# A minibinder against a PD-(D/E)XK nuclease domain-containing protein

Target, a PD-(D/E)XK nuclease domain-containing protein from Gammaproteobacteria (possibly one domain of it): MNGNEYADWVANYIKHNFGQRGLKIYREVSIGKSIIGKNRRVDVLVIDESQNLAVAIECKYQSTSGTVDEKIPYTLADTKAMQMDAYIAYGGGGFSKGVIHMLEASELACHAEPSENDILLYSQTRDTQELDQILAMRFGWWDVFTEGKLPL

Starting minibinder, 87 residues: SNPVPDMPNPTEESVRELREKAKQREEEMKQKVKALLEQIRNSKDITDEDERQSILRKVKKMWKWFQQFFKLQRQQLKDLMAEVKAQ

In silico complex, binder last:
Amino acid sequence: MNGNEYADWVANYIKHNFGQRGLKIYREVSIGKSIIGKNRRVDVLVIDESQNLAVAIECKYQSTSGTVDEKIPYTLADTKAMQMDAYIAYGGGGFSKGVIHMLEASELACHAEPSENDILLYSQTRDTQELDQILAMRFGWWDVFTEGKLPL
Amino acid sequence: SNPVPDMPNPTEESVRELREKAKQREEEMKQKVKALLEQIRNSKDITDEDERQSILRKVKKMWKWFQQFFKLQRQQLKDLMAEVKAQ
Repeated sequence: MNGNEYADWVANYIKHNFGQRGLKIYREVSIGKSIIGKNRRVDVLVIDESQNLAVAIECKYQSTSGTVDEKIPYTLADTKAMQMDAYIAYGGGGFSKGVIHMLEASELACHAEPSENDILLYSQTRDTQELDQILAMRFGWWDVFTEGKLPL
Repeated sequence: SNPVPDMPNPTEESVRELREKAKQREEEMKQKVKALLEQIRNSKDITDEDERQSILRKVKKMWKWFQQFFKLQRQQLKDLMAEVKAQ
């Protein structure tokens, strides 16, 4: 799985599990300028039109050691600076120990890992719980947020 | 769905009841998280200290998301009460 395939999976995971709640999901959406003045494009934009709510999600995937690791501090800073609800979805297990600690400690980052054997089933698992929780929090889904198990 | 359960005809009394129920649930969740953090800190079944710290970070982050949710819920119920009183 590469970074583009991961972003597609995140979008389809949300559509599969939560689309019936009236969400609209878009890929590669232009949203103004980044903190360094470049055009900002977010990987996934999730919109609930009935509530006038939106969540932007940047997707970072690294299955083995690579260059995505270096971008995490910038991505966290850029996400924090956005003038809308924005988060990082991450997966793959190839991030360095220091970067993993940074992601795990950040309220702006959520772990979301596809199941190895059923990627196209978009199953809700313990490894997708953080993504479910940020969506439930931002769109006000009391049932999903409060009925889920703690992350053990 | 939203943090406030669907209420097609809210009254001062029904909104007050929801606010009290929300406070009770927030306190219940707080106590569960405190107990879970203590359990993880003292667990003999977790032998890898890096794993223990990872789990603690995840639980603490989840609690911060719950706090944000309850804050949003309190504000929405406050706004709903103000709307009901203005009728």

The site on the target has a charged side and a hydrophobic side. Lys97, Glu104, Glu107 and Glu130 make up the first, along with exposed backbone. The second runs from Met137, Trp142 and Phe145 to the C-terminal tail of Leu150, Pro151 and Leu152. The binder lays its second helix across both, while its first helix reaches Trp142 and the tail.

All structures and binding changes here come from computational prediction, not from laboratory measurement. Each variant carries mutations in the binder and is compared with the baseline, the best design up to that point.

## 1. Phe66 to Arg and Phe69 to Val

Both rings project from the binder's second helix. Phe66 lies against target Phe145 and Leu150, and Phe69 against Met137, Gly140, Trp142 and Phe145. The double mutant is predicted to bind far more weakly, and no reliable complex emerges. Placing a charge beside hydrophobic residues while shrinking a neighboring side chain is plausibly costly, though the two effects cannot be separated.

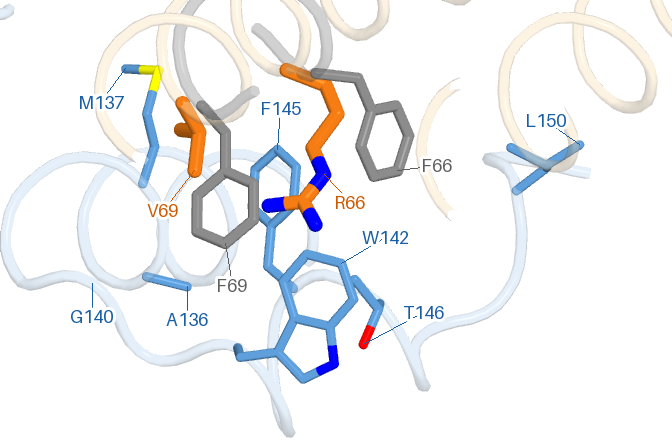
Phe66 to Arg and Phe69 to Val, overlaid on the baseline pose, with old side chains gray, new ones orange and target residues, including Met137, Trp142 and Phe145, blue. Each close-up shows one of several predicted models, with close polar atoms joined by dashes; some don't hold up in repeat predictions, and the text doesn't count them.

## 2. Ile40 to Val

Ile40, in the first helix, touches the target's last residue, Leu152. The calculation favors valine, and this variant becomes the baseline. Val40 still meets Leu152, while binder Gln68 loses a hydrogen bond to target Arg138. These contacts do not explain the gain.

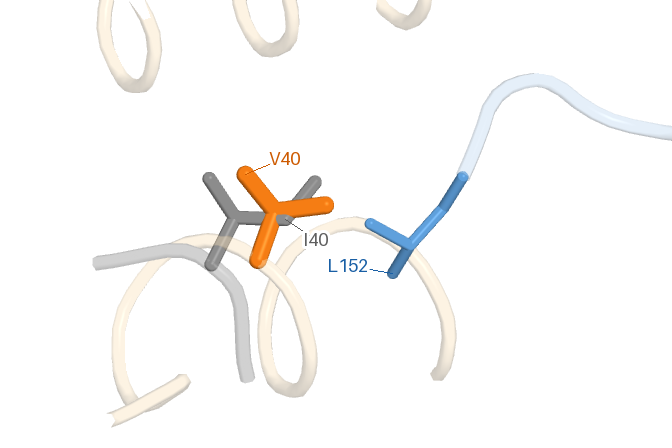
Ile40 to Val beside target Leu152.

## 3. Phe69 to Ile

This mutation replaces the ring facing target Met137, Gly140, Trp142 and Phe145 with a branched aliphatic group. Predicted binding is essentially unchanged, and the baseline keeps Phe69. Isoleucine retains all these partners but Gly140. Elsewhere, the first helix gains contacts with target Trp142, Gly148 and Leu150, and binder Trp65 loses target Cys110. A sizeable hydrophobic side chain appears sufficient here, even without a ring.

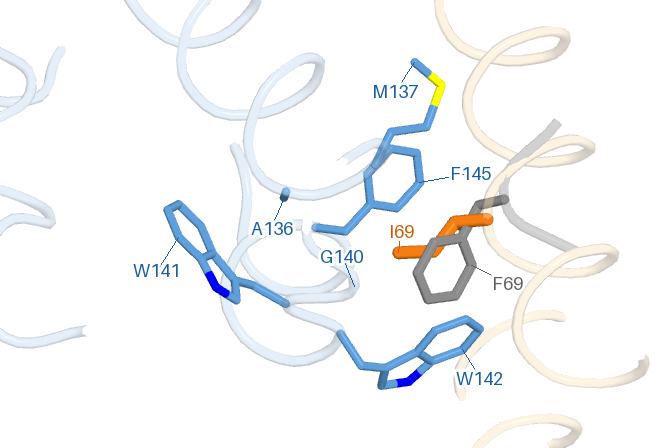
Phe69 to Ile among target Met137, Gly140, Trp142 and Phe145.

## 4. Lys58 to Glu

Lys58, in the second helix, rests against target Glu104. Reversing its charge is computed to be highly unfavorable. The binder can no longer be placed with confidence, probably because the new carboxylate is repelled by the acidic surface.

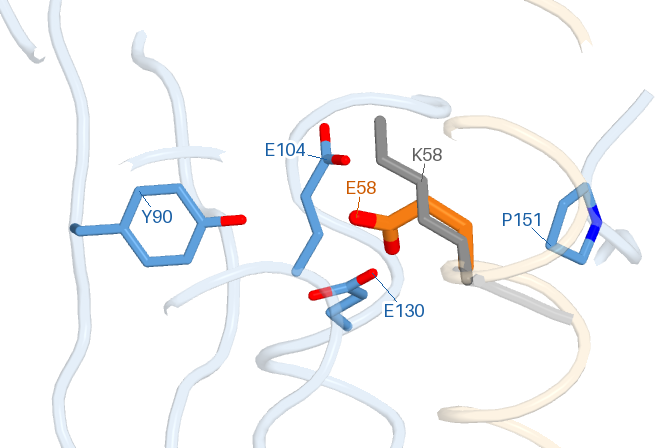
Lys58 to Glu, overlaid on the baseline pose near target Glu104, Glu130 and Pro151.

## 5. Ser54 to Thr and Phe69 to Ser

Binder Ser54 hydrogen-bonds to target Glu104, while Phe69 covers the patch around target Met137 and Trp142. The pair is strongly disfavored by the calculation and yields no dependable binding geometry. A small, polar serine would leave that patch poorly covered, although threonine's extra methyl group may also contribute.

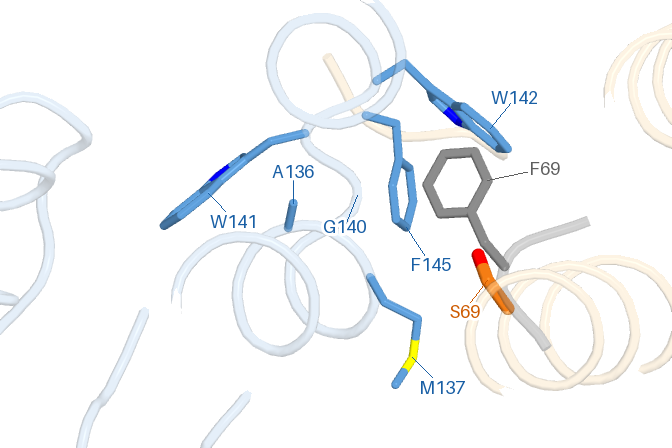
Phe69 to Ser with target Met137, Trp142 and Phe145.

## 6. Arg57 to Thr

From the second helix, Arg57 lies along target His101 and Glu104 and forms a salt bridge with the latter. The variant is predicted to bind more weakly. Thr57 touches only target Ala105, and target Leu150 exchanges binder Leu36 for Phe66 as a partner. The likely cost is the loss of arginine's reach and charge.

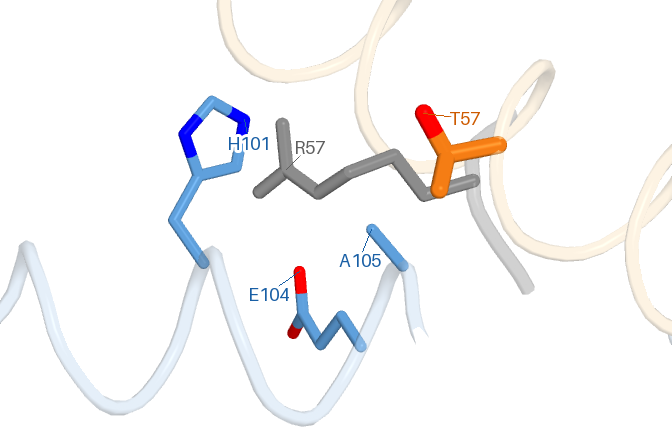
Arg57 to Thr beside target His101, Glu104 and Ala105.

## 7. Val40 to Met

Val40, which contacts target Leu152, gives way to a longer, flexible side chain. The calculation scarcely distinguishes the two, so valine stays. Met40 makes no consistent contact with the target, suggesting that direct packing from this position matters little.

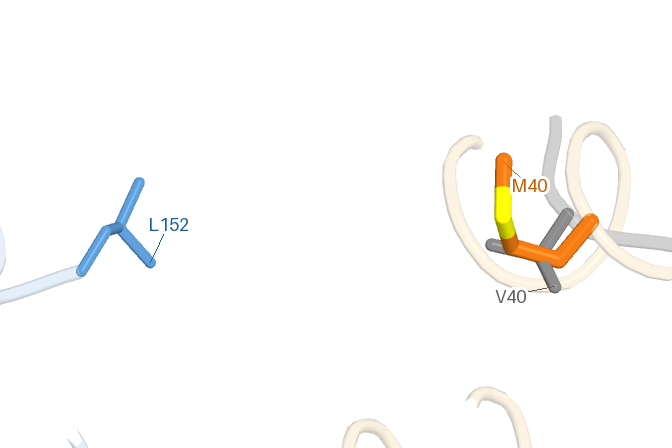
Val40 to Met with target Leu152.

## 8. Lys61 to Leu

Lys61, in the second helix, hydrogen-bonds to the backbone of target Leu103, Glu104, Ser106 and Ala109. It also touches Ser106 and Glu107 and pairs with Glu130. With leucine, predicted binding is far weaker and the binder's placement is uncertain. Backbone carbonyls and a carboxylate form a natural site for an ammonium group, and a hydrocarbon presumably leaves them unsatisfied.

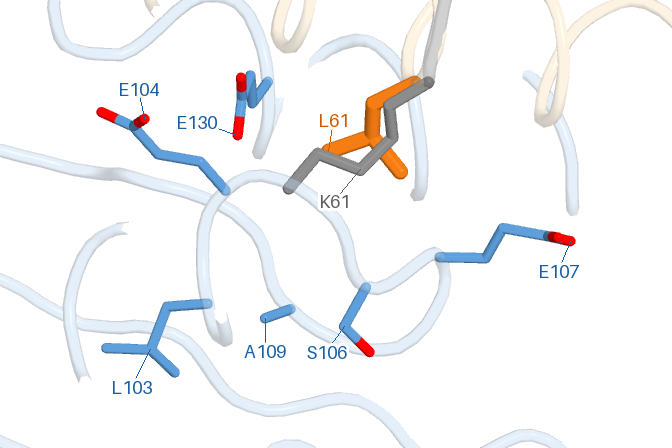
Lys61 to Leu, overlaid on the baseline pose amid target Leu103, Glu104, Ser106, Ala109 and Glu130.

## 9. Val59 to Leu and Trp65 to Tyr

In the second helix, Val59 touches target Pro151. Trp65 hydrogen-bonds to the backbone of target Glu107 and nestles among Glu107, Cys110, Glu130, Gln133, Ile134, Met137 and Phe145. Together the mutations are computed to be very unfavorable.

Leu59 still meets Pro151. Tyr65 adds a backbone hydrogen bond to target Ala109 but loses Cys110, Glu130 and Gln133, and binder Lys61 no longer touches Glu107. The smaller ring may fill the pocket less well, though a cost from Leu59 cannot be excluded.

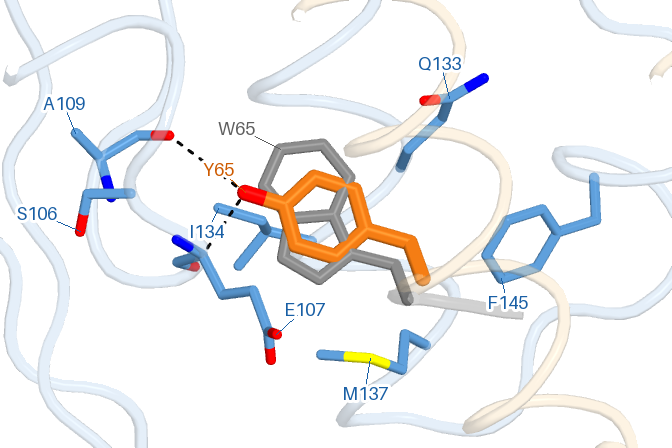
Trp65 to Tyr among target Glu107, Ala109, Ile134, Met137 and Phe145.

## 10. Gln39 to Arg and Trp65 to Ser

Gln39, in the first helix, only grazes target Leu152, whereas Trp65 fills the pocket between target Glu107 and Met137. This variant is predicted to bind much more weakly, with no well-defined complex. Removal of the indole is the likelier cause, but again it is not tested alone.

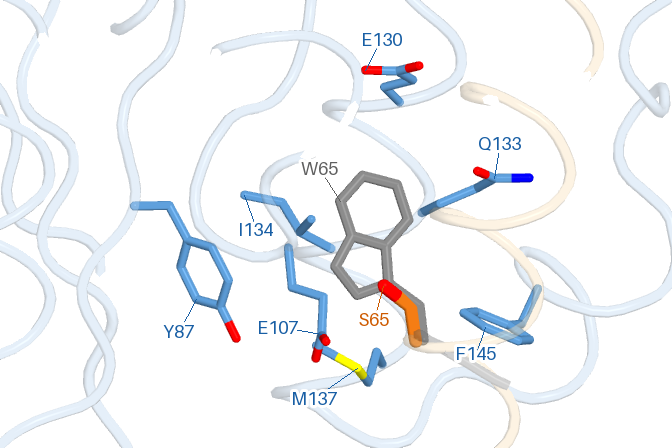
Trp65 to Ser, overlaid on the baseline pose near target Glu107, Gln133, Ile134 and Met137.

## 11. Phe66 to Gly

In the baseline, Phe66 leans on target Phe145. Removing its side chain is computed to be favorable, and Gly66 is carried forward with Val40.

Glycine hardly reaches Phe145, but binder Pro3 now meets target Trp141, and target Trp142 gains packing from binder Ala22 and a hydrogen bond from Gln73. Binder Gln68 loses its hydrogen bond to target Glu107. Although glycine usually destabilizes helices, losing the ring may let the binder settle better around Trp142.

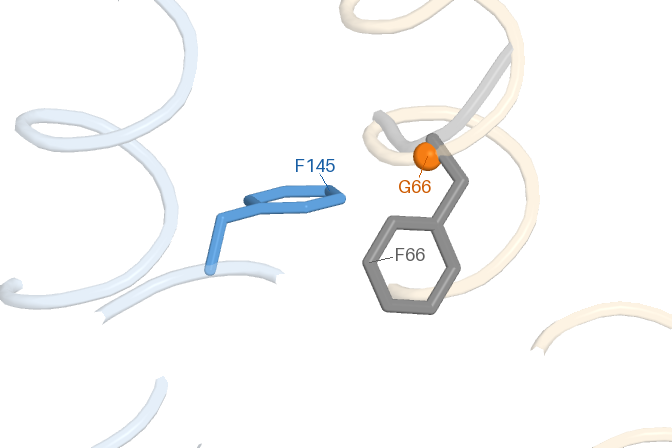
Phe66 to Gly opposite target Phe145.

## 12. Ala22 to Ile

Ala22, in the first helix, now borders target Trp142. Enlarging it is neutral in the calculation, and alanine is retained. Ile22 touches the same ring, while binder Pro3 loses target Trp141. The added bulk seems to bring no net benefit.

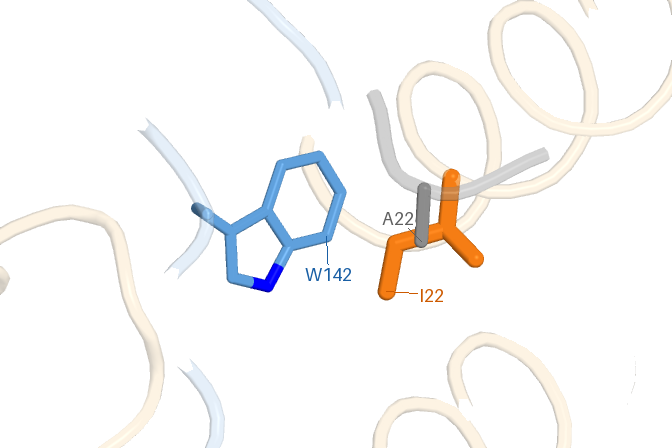
Ala22 to Ile beside target Trp142.

## 13. Arg57 to Tyr

An aromatic side chain replaces the arginine that contacts target His101 and pairs with Glu104. The calculation heavily disfavors it and finds no trustworthy pose. Like threonine, tyrosine cannot form the salt bridge, and its rigid ring may also be harder to accommodate.

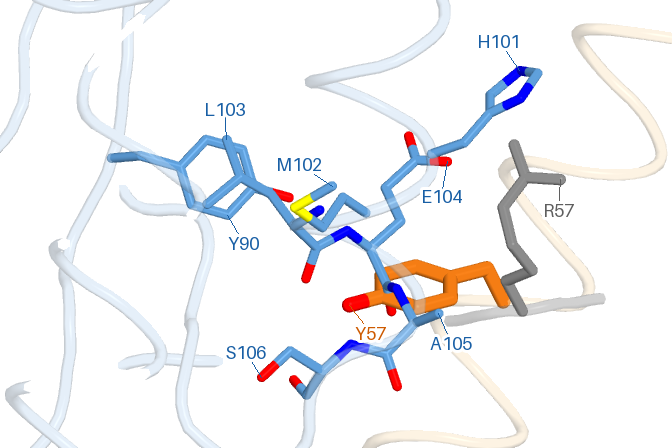
Arg57 to Tyr, overlaid on the baseline pose near target His101, Glu104 and Ala105.

## 14. Lys58 to Asn

Lys58 touches both Glu104 and Pro151 of the target in the current baseline. The asparagine variant is predicted to bind far more weakly, and its contacts cannot be reliably assigned. Since a neutral replacement is costly as well as an acidic one, lysine's positive charge, its length or both probably matter.

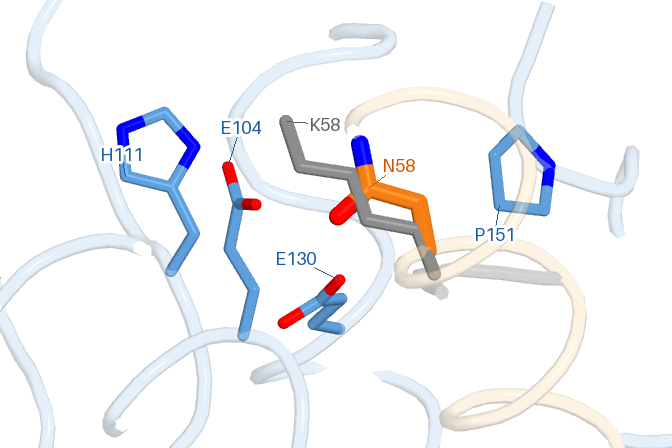
Lys58 to Asn, overlaid on the baseline pose near target Glu104, Glu130 and Pro151.

## 15. Ser54 to Asn and Lys64 to Tyr

Both second-helix residues engage target glutamates: Ser54 hydrogen-bonds to Glu104, and Lys64 forms a salt bridge with Glu107. The combination is computed to be strongly unfavorable. The new side chains touch the same glutamates without those polar bonds, and binder Pro3, Arg57 and Val59 lose some packing. Mere contact seems a poor substitute, though neither mutation can be singled out.

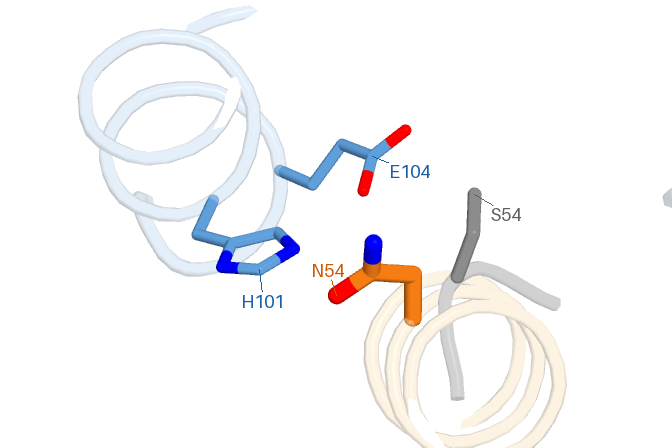
Ser54 to Asn with target His101 and Glu104.

## 16. Arg25 to Met and Met62 to Lys

Arg25, in the first helix, lies against target Trp142 and hydrogen-bonds to Thr146. Met62, in the second, contacts target Gln133, Leu150 and Pro151. The variant is predicted to bind more tightly, and both mutations join the baseline.

Met25 touches Trp142 and Thr146, while Lys62 keeps methionine's partners and adds a hydrogen bond to the backbone of target Lys149. Binder Val33 and Arg57 gain contacts with target Leu150 and Ala105, respectively. The benefit could come from a more hydrophobic neighbor for Trp142, a better hold on the tail, or both.

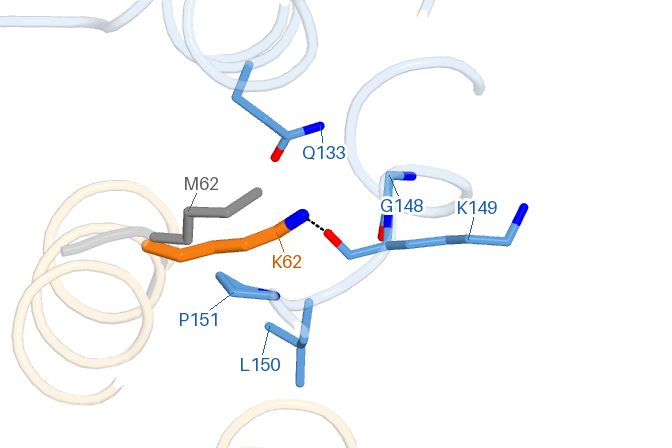
Met62 to Lys among target Gln133, Lys149, Leu150 and Pro151.

## 17. Leu36 to Phe

Leu36, in the first helix, sits against target Leu150 and Leu152. Computed binding stays about level, so leucine remains. Phe36 has the same partners. Binder Lys62 gains a hydrogen bond to target Gln133, while Val33 loses its contact with Leu150. The tail apparently accepts either hydrophobic shape.

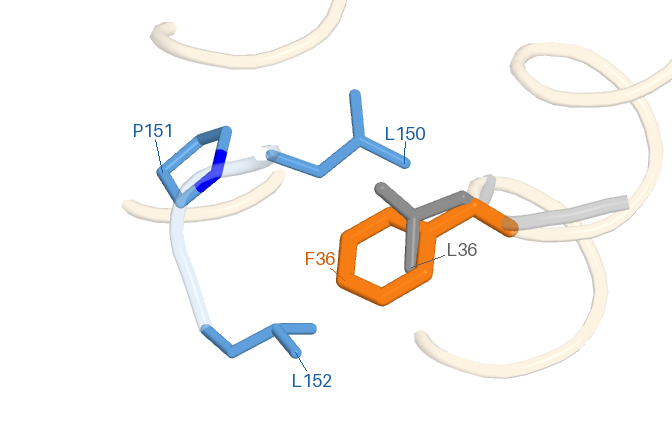
Leu36 to Phe beside target Leu150, Pro151 and Leu152.

## 18. Lys62 to Tyr

Lys62 runs past target Gln133, Leu150 and Pro151 and bonds to the Lys149 backbone. The calculation shows no clear preference, and lysine is kept. Tyr62 preserves the packing without the hydrogen bond. Binder Phe69 gains target Trp141, and binder Val33 loses Leu150. The backbone bond thus appears dispensable, which cautions against crediting it for the gain in variant 16.

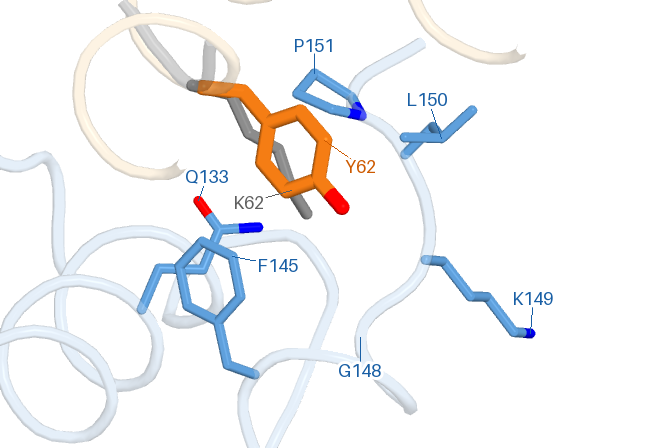
Lys62 to Tyr among target Gln133, Lys149, Leu150 and Pro151.

## The final design and what the target wants

The best design is variant 16, which carries Arg25 to Met, Ile40 to Val, Met62 to Lys and Phe66 to Gly. It is predicted to bind far more tightly than the starting design, and its interface is modelled with confidence.

Final sequence: SNPVPDMPNPTEESVRELREKAKQMEEEMKQKVKALLEQVRNSKDITDEDERQSILRKVKKKWKWGQQFFKLQRQQLKDLMAEVKAQ

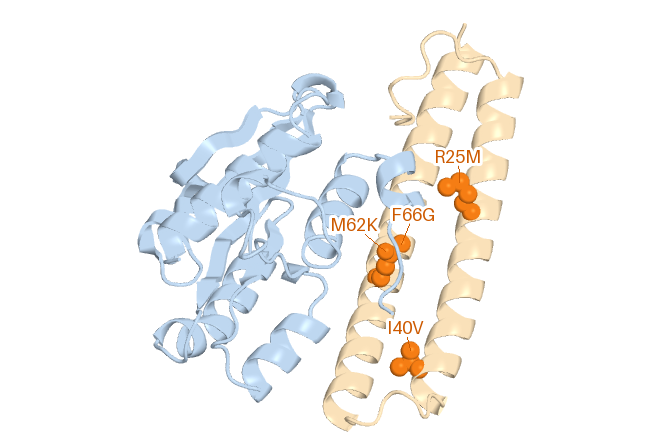
The whole final complex, with the target pale blue, the binder pale orange and side chains that differ from the start as orange spheres.

On the charged side of the site, the predictions favor long, positive side chains on the binder's second helix: Arg57 and Lys58 beside target Glu104, and Lys61 between the target backbone and Glu130. Single mutations support each of these. Paired mutations suggest, less firmly, keeping a small hydrogen-bonding residue at binder position 54, lysine at 64 and tryptophan at 65, where the indole fills the pocket by target Ile134 and Met137.

On the hydrophobic side, they favor a substantial nonpolar residue at binder position 69, either phenylalanine or isoleucine, and glycine over phenylalanine at 66. Binder Met25 and Lys62 are favored as a pair and valine over isoleucine at 40, while positions 22, 36, 40 and 62 each tolerate an alternative. The changes to avoid, according to the calculation, are removing or reversing the positive charges that face the glutamates and, probably, putting small polar residues at 65 or 69.